User: A glutamate ringed by three binder arginines marks the site where a nanobody is modelled on a MazG-like family protein from Streptomyces.

The target sequence: MDNVWKTIGALAARFDEHDRERGVEPQESMTLQILKIGEEFGEAAQAVIGAKGTNPRKGHSHTWSDVESEVADVIVTAMVALARMRPDAPAFFAEHLREKSERFL

The starting nanobody: EVQLVESGGGLVQPGGSLRLSCAASGFLFDYYRMSWVRQAPGKGLEWIGRIKDSGSTHYNPSLKSLVTISRDNSKNTLYLQMNSLRAEDTATYYCARRAFFGSGLIGGLDIWGQGTTVTVSS

In silico complex, binder last:
Amino acid sequence: MDNVWKTIGALAARFDEHDRERGVEPQESMTLQILKIGEEFGEAAQAVIGAKGTNPRKGHSHTWSDVESEVADVIVTAMVALARMRPDAPAFFAEHLREKSERFL
Amino acid sequence: EVQLVESGGGLVQPGGSLRLSCAASGFLFDYYRMSWVRQAPGKGLEWIGRIKDSGSTHYNPSLKSLVTISRDNSKNTLYLQMNSLRAEDTATYYCARRAFFGSGLIGGLDIWGQGTTVTVSS
Repeated sequence: MDNVWKTIGALAARFDEHDRERGVEPQESMTLQILKIGEEFGEAAQAVIGAKGTNPRKGHSHTWSDVESEVADVIVTAMVALARMRPDAPAFFAEHLREKSERFL
Repeated sequence: EVQLVESGGGLVQPGGSLRLSCAASGFLFDYYRMSWVRQAPGKGLEWIGRIKDSGSTHYNPSLKSLVTISRDNSKNTLYLQMNSLRAEDTATYYCARRAFFGSGLIGGLDIWGQGTTVTVSS
């Protein structure tokens, strides 16, 4: 898990630097990052629809492997968003998960 | 001004290859997903594929073996590589930007270029 968060942290830092170099205001950067989570969710939904072939005009436009990839992208994008919001994202997330699991496990 | 300008179209023989370019300006290109769409003479729009800011792609299954979409975020440029071209690939090719929360393949595209024409003919 630490290797995952290290990679996510590196991505977050790179995105922050790129936005800074282009003069993007920090609040705009954060807004766009949050909107990217919604975009990735939309891709996952579209992939499910396409894998099931529920659009009769299109048939099977996607595979279940595509669905898995889009779910992974939702996870990555959300982790990057959290890392861009706080430097202690790994510890924050671990505590949040612990609290959630006590309700259900 | 938000603008997309395609280039690289022209006449090519069957079996040939062609690379199209799309220059983007006036918006934060590297935050947007981008798509290629084509329209054959007398036909409707056909979605080719899209590319995420990360470089991850998804293609129309009927075209997947013939095309490759790429982007260079440092140059605000989108590319379409086409190989093994056939007469039925004759079309006007458009690049387009996906609106945030745009739905569907074509219906979610809010900014379009003027298109570049590819003619595949003996």

How do they meet?

Reply: Every structure and effect here is computed, and no binding has been measured. Numbering runs sequentially along each chain, without an antibody scheme. That glutamate is target Glu43, salt-bridged to binder Arg33, Arg50 and Arg98. With Glu39, Glu40, Glu70 and Asp73, it forms an acidic helical surface. The binder also reaches the target's nonpolar Val24, Leu32 and Leu35.

User: Is a candidate with Tyr31→Glu in CDR1 and Arg50→His in CDR2 a stronger or weaker binder than the start?

Reply: A far weaker one, by prediction, so the start remains the current lead. Tyr31 hydrogen-bonds to target Asp19 and rests against Leu32 and Lys36, while Arg50 pairs with target Glu43 and Glu70. The candidate cannot be placed reliably. An acid near Asp19 and a lost positive charge could each hurt.

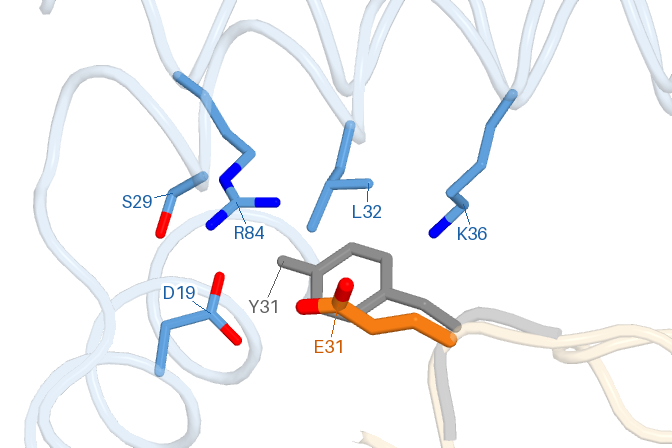
Tyr31→Glu laid onto the earlier pose, with the old side chain gray, the new one orange, and target residues including Asp19, Leu32 and Lys36 blue. These views use one predicted model apiece and draw its polar contacts as dashes; the text goes by what most predictions agree on, which may be fewer bonds.

User: What does Asp30→Leu in CDR1 do to affinity?

Reply: It raises predicted affinity, and this candidate becomes the current lead. Asp30 has a hydrogen bond to target His18 and a salt bridge to Arg22. Leucine trades these for packing against target Phe15 and His18, and binder Tyr31 also gains contact with Phe15. Covering these rings is probably worth more than polar links that compete with water.

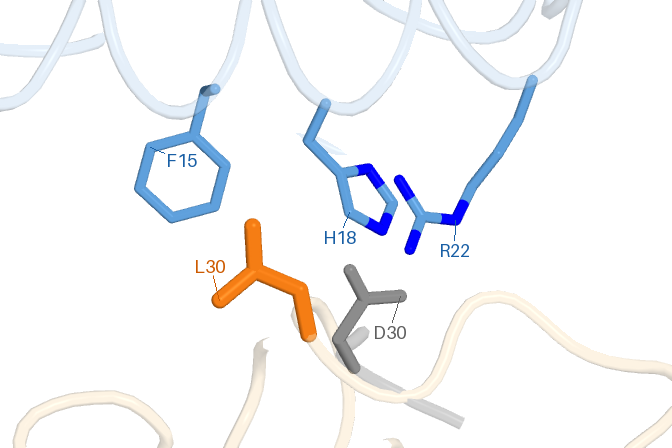
Asp30→Leu beside target Phe15, His18 and Arg22.

User: Does Leu30→Asp, together with Ser56→Gly in CDR2, damage the interface?

Reply: Yes, binding is predicted to suffer, and neither edit stays. Asp30 recovers its polar links, but binder positions 30 and 31 both lose target Phe15. Gly56 gives up serine's glancing contact with target Asp73, and binder Lys52 stops packing against Glu40. The result fits a preference for leucine at 30, though glycine may contribute.

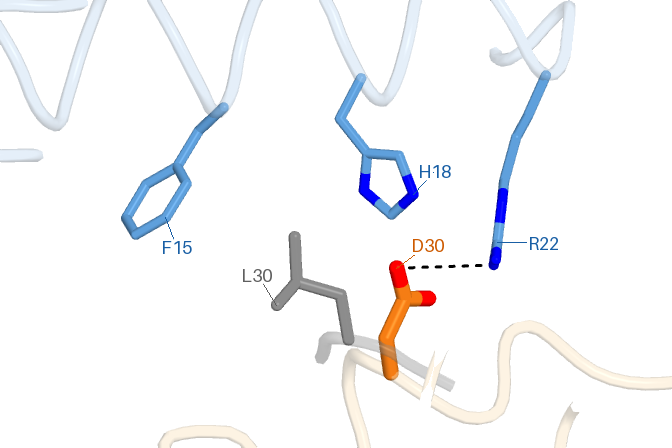
Leu30→Asp with target Phe15, His18 and Arg22.

User: With Leu28→Phe and Tyr31→His, both in CDR1, does the candidate match, exceed or fall short of the current lead?

Reply: Its modelled binding falls short. Leu28 touches target His18 and Val24, whereas phenylalanine keeps only Val24. His31 still hydrogen-bonds to target Asp19 and adds a bond to Lys36, but lacks tyrosine's contact with Phe15 and its bond to Arg84. The smaller ring may lack the reach, although either edit could be responsible.

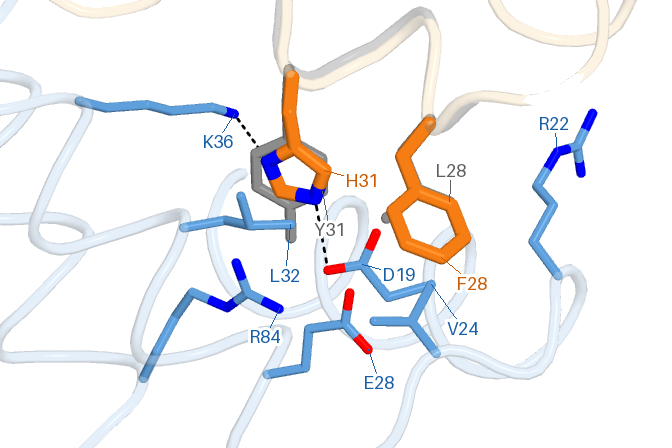
Tyr31→His and Leu28→Phe among target Asp19, Val24, Leu32, Lys36 and Arg84.

User: Is Lys52→Tyr in CDR2 favourable or unfavourable for binding?

Reply: Strongly unfavourable in the prediction. Lys52 lies against target Glu40 and Glu43 and forms salt bridges with Glu40, Glu70 and Asp73. With tyrosine, no dependable binding arrangement emerges. This cluster of acids seems to need a positive charge, which a bulky neutral ring cannot supply.

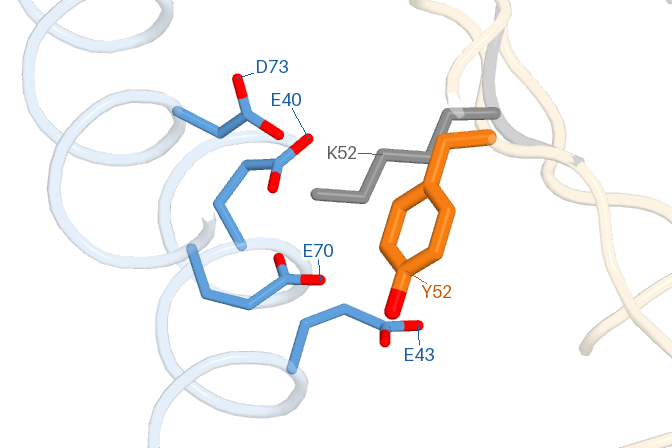
Lys52→Tyr laid onto the earlier pose, near target Glu40, Glu43, Glu70 and Asp73.

User: Do Leu28→Phe and Tyr31→Phe make a stronger or a weaker binder?

Reply: A much weaker one is predicted. The position of the binder becomes uncertain, so its new contacts cannot be read. Phe31 lacks the hydroxyl that lets tyrosine bond to target Asp19 and Arg84, and Phe28 adds bulk where leucine meets His18 and Val24. Both are plausible costs.

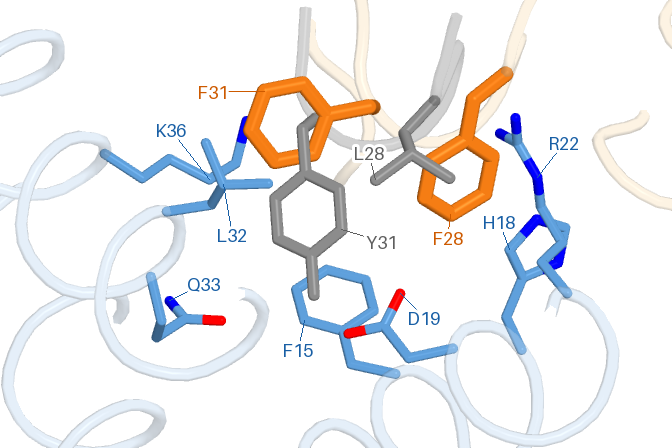
Tyr31→Phe and Leu28→Phe with target Phe15, His18, Asp19, Leu32 and Lys36.

User: How does affinity respond to Tyr31→Asn combined with His58→Thr in CDR2?

Reply: Computed affinity drops sharply, and the modelled complex is unreliable. Asparagine removes the ring that lies against target Phe15, Leu32 and Lys36. His58 ordinarily holds a target loop, hydrogen-bonding to His62 and the backbone of Ser61. The smaller replacements may fail to reach these partners, but their effects cannot be separated.

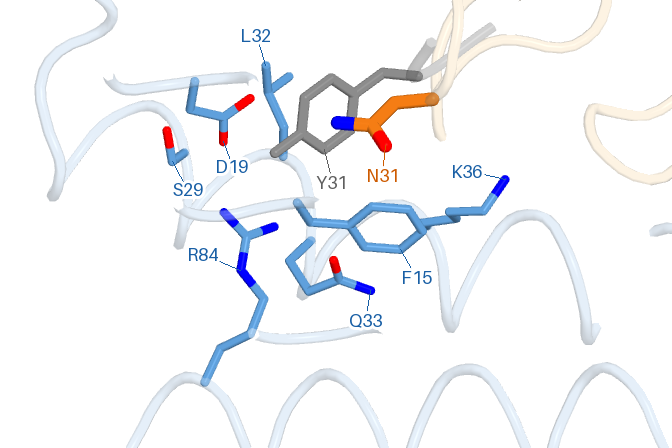
Tyr31→Asn amid target Phe15, Asp19, Leu32, Lys36 and Arg84.

User: Is the interface harmed by Ser54→Leu in CDR2 plus Phe100→Arg in CDR3?

Reply: No, binding is expected to benefit, and both edits join the current lead. Ser54 has no consistent partner, whereas leucine reaches target Leu11 and Phe15, although binder Tyr31 loses Phe15. Phe100 lies against target Leu32, Leu35 and Glu39. Arginine keeps the Glu39 contact, adds a salt bridge to it and hydrogen-bonds to the Leu32 backbone. The gain could come from nonpolar burial, charge pairing or both.

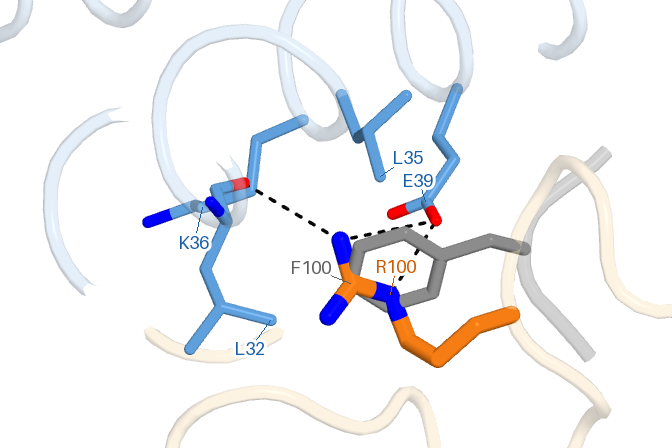
Phe100→Arg beside target Leu32, Leu35, Lys36 and Glu39.

User: Does Ser56→Asn retain the current lead's binding, exceed it or fall short?

Reply: It retains about the same predicted binding, so serine stays. In the current lead Ser56 hydrogen-bonds to target Asp73, and asparagine does likewise. Either small polar side chain appears able to serve this acid.

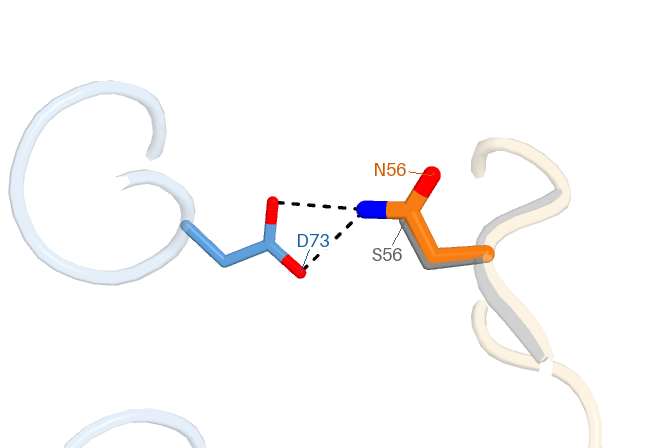
Ser56→Asn next to target Asp73.

User: Does Arg50→Tyr count as favourable or unfavourable?

Reply: Unfavourable for modelled binding. Arginine's salt bridges to target Glu43 and Glu70 give way to a hydrogen bond with Glu43, and binder His58 loses its bond to target His62. A neutral donor seems a poor substitute for a charge shared between these acids.

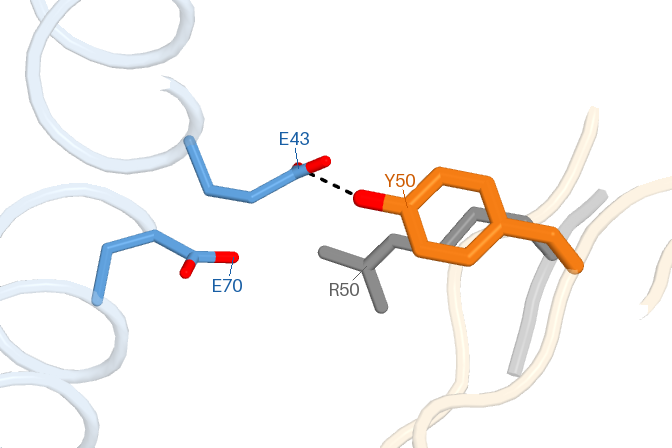
Arg50→Tyr facing target Glu43 and Glu70.

User: Which describes the candidate with Ser56→Thr and, in CDR3, Leu105→Asp: stronger or weaker?

Reply: Stronger, as computed, and it becomes the current lead. Thr56 keeps the hydrogen bond to target Asp73, while neither residue at 105 makes a lasting contact. Binder Lys52 gains packing against Asp73, and Arg100 loses its bond to the target's Leu32 backbone. These small shifts do not clearly explain the gain or assign it to either edit.

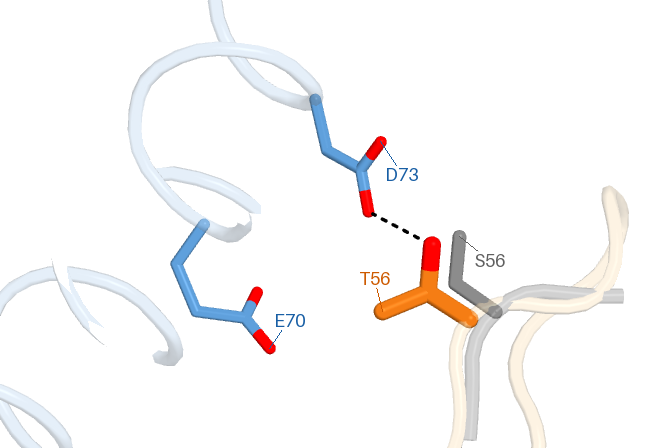
Ser56→Thr near target Glu70 and Asp73.

User: What happens to affinity with Leu30→Asp and Arg100→Phe?

Reply: It is predicted to fall steeply. Asp30 hydrogen-bonds to target His18, but loses leucine's packing against Phe15 and His18 and sits near the like-charged Asp19. Phe100 touches target Leu32 and Glu39 without arginine's salt bridge. Both edits make the binder more negative against an acidic target, which may matter. A new salt bridge from binder Asp105 to target Lys58 does not compensate.

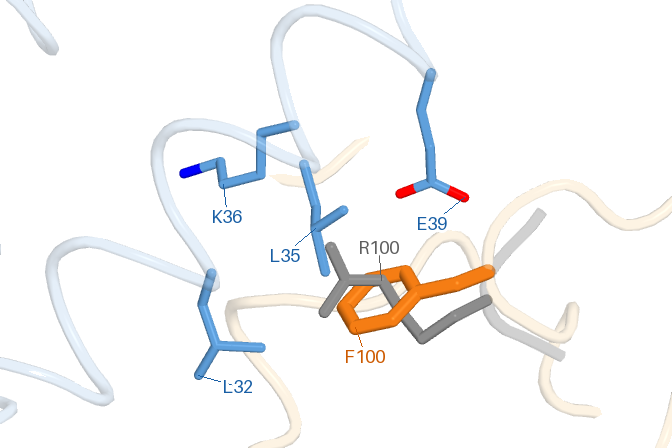
Arg100→Phe with target Leu32, Leu35, Lys36 and Glu39.

User: Would Leu28→Ile with Arg50→Gln damage the interface?

Reply: Yes, predicted binding suffers. Leu28 in the current lead rests against target Arg22 and Val24, while isoleucine only grazes His18, Val24 and Leu32. Gln50 replaces the salt bridges to target Glu43 and Glu70 with a hydrogen bond to Glu43. Binder Arg33 also loses its bridge to Glu40, though Asp105 gains one to target Lys58. The lost charge echoes Arg50→Tyr, but looser packing at 28 may add to it.

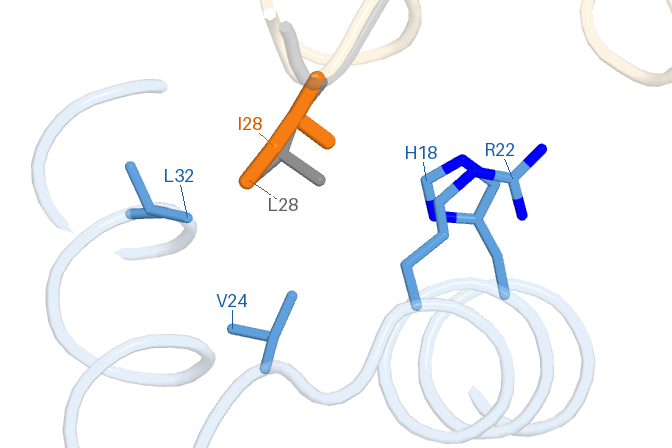
Leu28→Ile among target His18, Arg22, Val24 and Leu32.

User: Does Phe101→Tyr in CDR3 exceed, equal or trail the current lead?

Reply: It roughly equals it in computed binding and is not carried forward. Both rings lie against target Leu35, Gly38 and Glu39, and both residues bond to Glu39 through their backbone. Tyrosine adds a hydrogen bond to the Leu35 backbone, and binder Asp105 pairs with target Lys58. These additions may only repay the cost of shedding water.

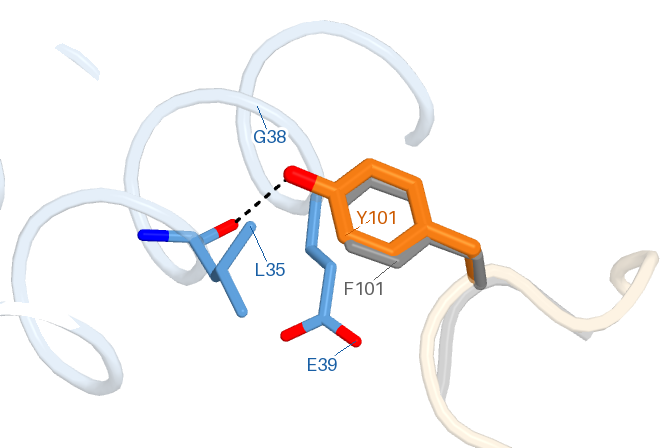
Phe101→Tyr against target Leu35, Gly38 and Glu39.

User: Is the pairing of Arg50→Trp and Phe101→Val favourable or unfavourable?

Reply: Very unfavourable, according to the prediction. Trp50 touches target Glu43 but forms no salt bridges, and Val101 loses the ring's hold on Leu35, Gly38 and Glu39. Elsewhere, binder Lys52 and Leu54 lose packing against target Asp73 and Phe15 respectively, and His58 loses its bond to target His62. Lost charge and lost reach may both contribute.

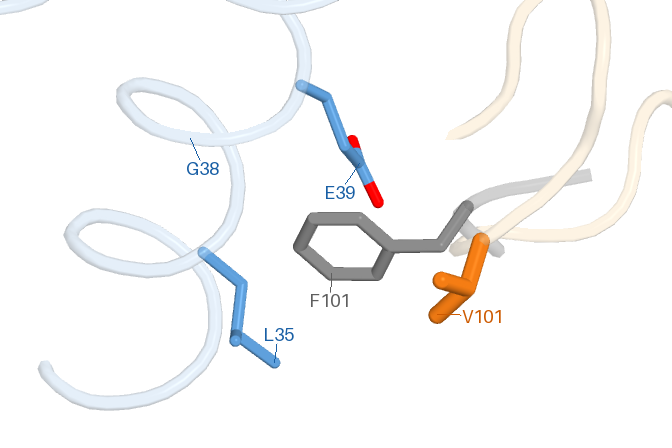
Phe101→Val beside target Leu35, Gly38 and Glu39.

User: Does Tyr31→Phe alone give a stronger or a weaker binder?

Reply: A weaker one, as modelled. Tyr31 hydrogen-bonds to target Asp19 and Arg84 and lies against Asp19, Leu32 and Lys36. Phenylalanine keeps only the packing with Asp19. Since the hydroxyl is the sole difference, it probably both supplies the bonds and holds the ring in position.

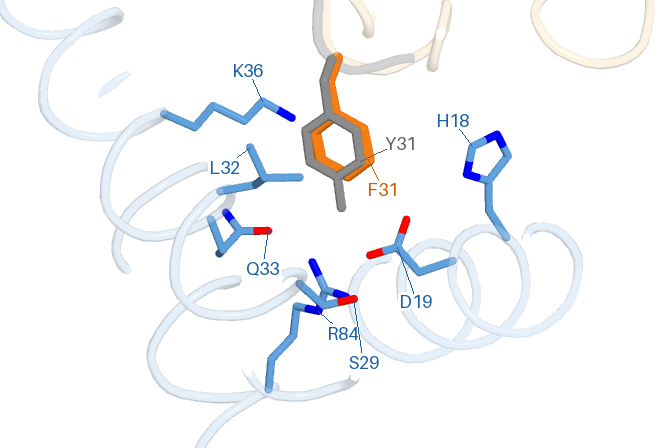
Tyr31→Phe among target Asp19, Leu32, Lys36 and Arg84.

User: What is the effect of Leu30→Thr on affinity?

Reply: It reduces predicted affinity. Leucine covers target Phe15 and His18, whereas threonine finds no stable partner. No charge changes here, which suggests that leucine's value lies in its nonpolar reach as well as in replacing an acid.

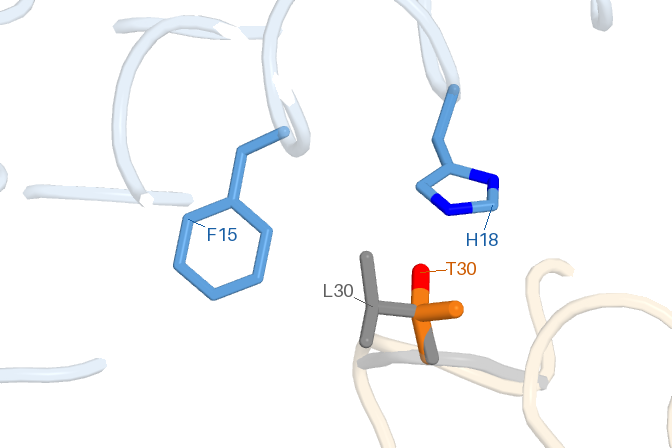
Leu30→Thr near target Phe15 and His18.

User: Do Leu30→Asp and Tyr31→Phe together harm the interface?

Reply: Yes, binding is expected to suffer greatly. Asp30 contacts target His18 and pairs with Arg22 but leaves Phe15. Phe31 still touches target Asp19 and Leu32, without the hydrogen bonds to Asp19 and Arg84 or the Lys36 contact. The drop exceeds that for Tyr31→Phe alone, so aspartate appears to carry its own cost despite its salt bridge.

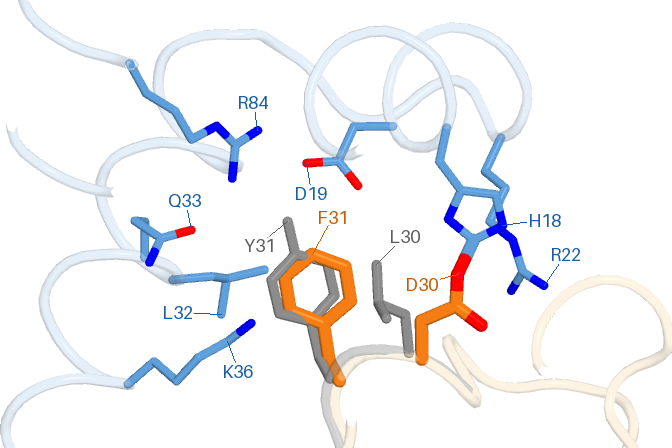
Tyr31→Phe and Leu30→Asp with target His18, Asp19, Arg22, Leu32 and Arg84.

User: Which candidate ranks highest overall?

Reply: The one carrying Asp30→Leu, Ser54→Leu, Ser56→Thr, Phe100→Arg and Leu105→Asp. Its predicted binding is far better than the start's, and its interface is modelled with confidence.

Its sequence: EVQLVESGGGLVQPGGSLRLSCAASGFLFLYYRMSWVRQAPGKGLEWIGRIKDLGTTHYNPSLKSLVTISRDNSKNTLYLQMNSLRAEDTATYYCARRARFGSGDIGGLDIWGQGTTVTVSS

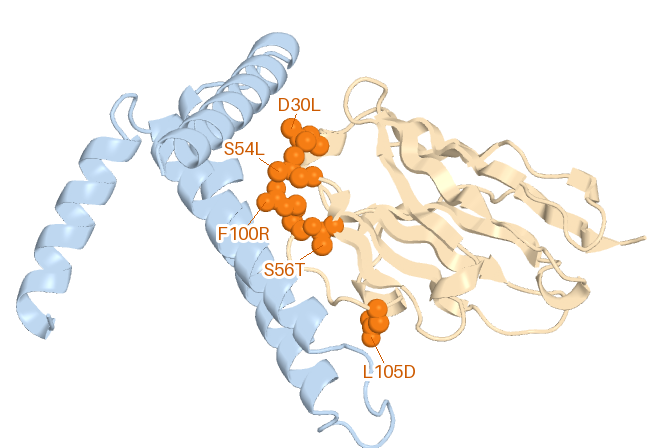
The whole final complex, with the target pale blue, the binder pale orange and the side chains that differ from the start as orange spheres.

User: What does this target want from a binder?

Reply: The predictions favour positive side chains facing the target's acidic helices. Binder Lys52 and Arg50 have the clearest support, since replacing either alone with tyrosine lowers predicted binding. Arg33 and Arg98 join that network but are never varied, and Arg100 pairs with target Glu39.

Around this charged centre, they favour leucine at binder position 30 over target Phe15 and His18, and tyrosine at 31 for its bonds to target Asp19 and Arg84. Binder Leu54 extends the nonpolar cover, though its benefit cannot be separated from that of Arg100, nor that of Thr56 from Asp105. Position 101 accepts phenylalanine or tyrosine against target Leu35 and Gly38, and position 56 accepts a small hydrogen-bond donor for Asp73. Binder Leu28 and His58 look worth keeping, on evidence from paired edits only.

The predictions disfavour neutral replacements at 50 or 52, short polar or acidic residues at 30, and removal of the hydroxyl at 31. An extra hydrogen bond or salt bridge does not by itself ensure better predicted binding, especially when it displaces nonpolar packing.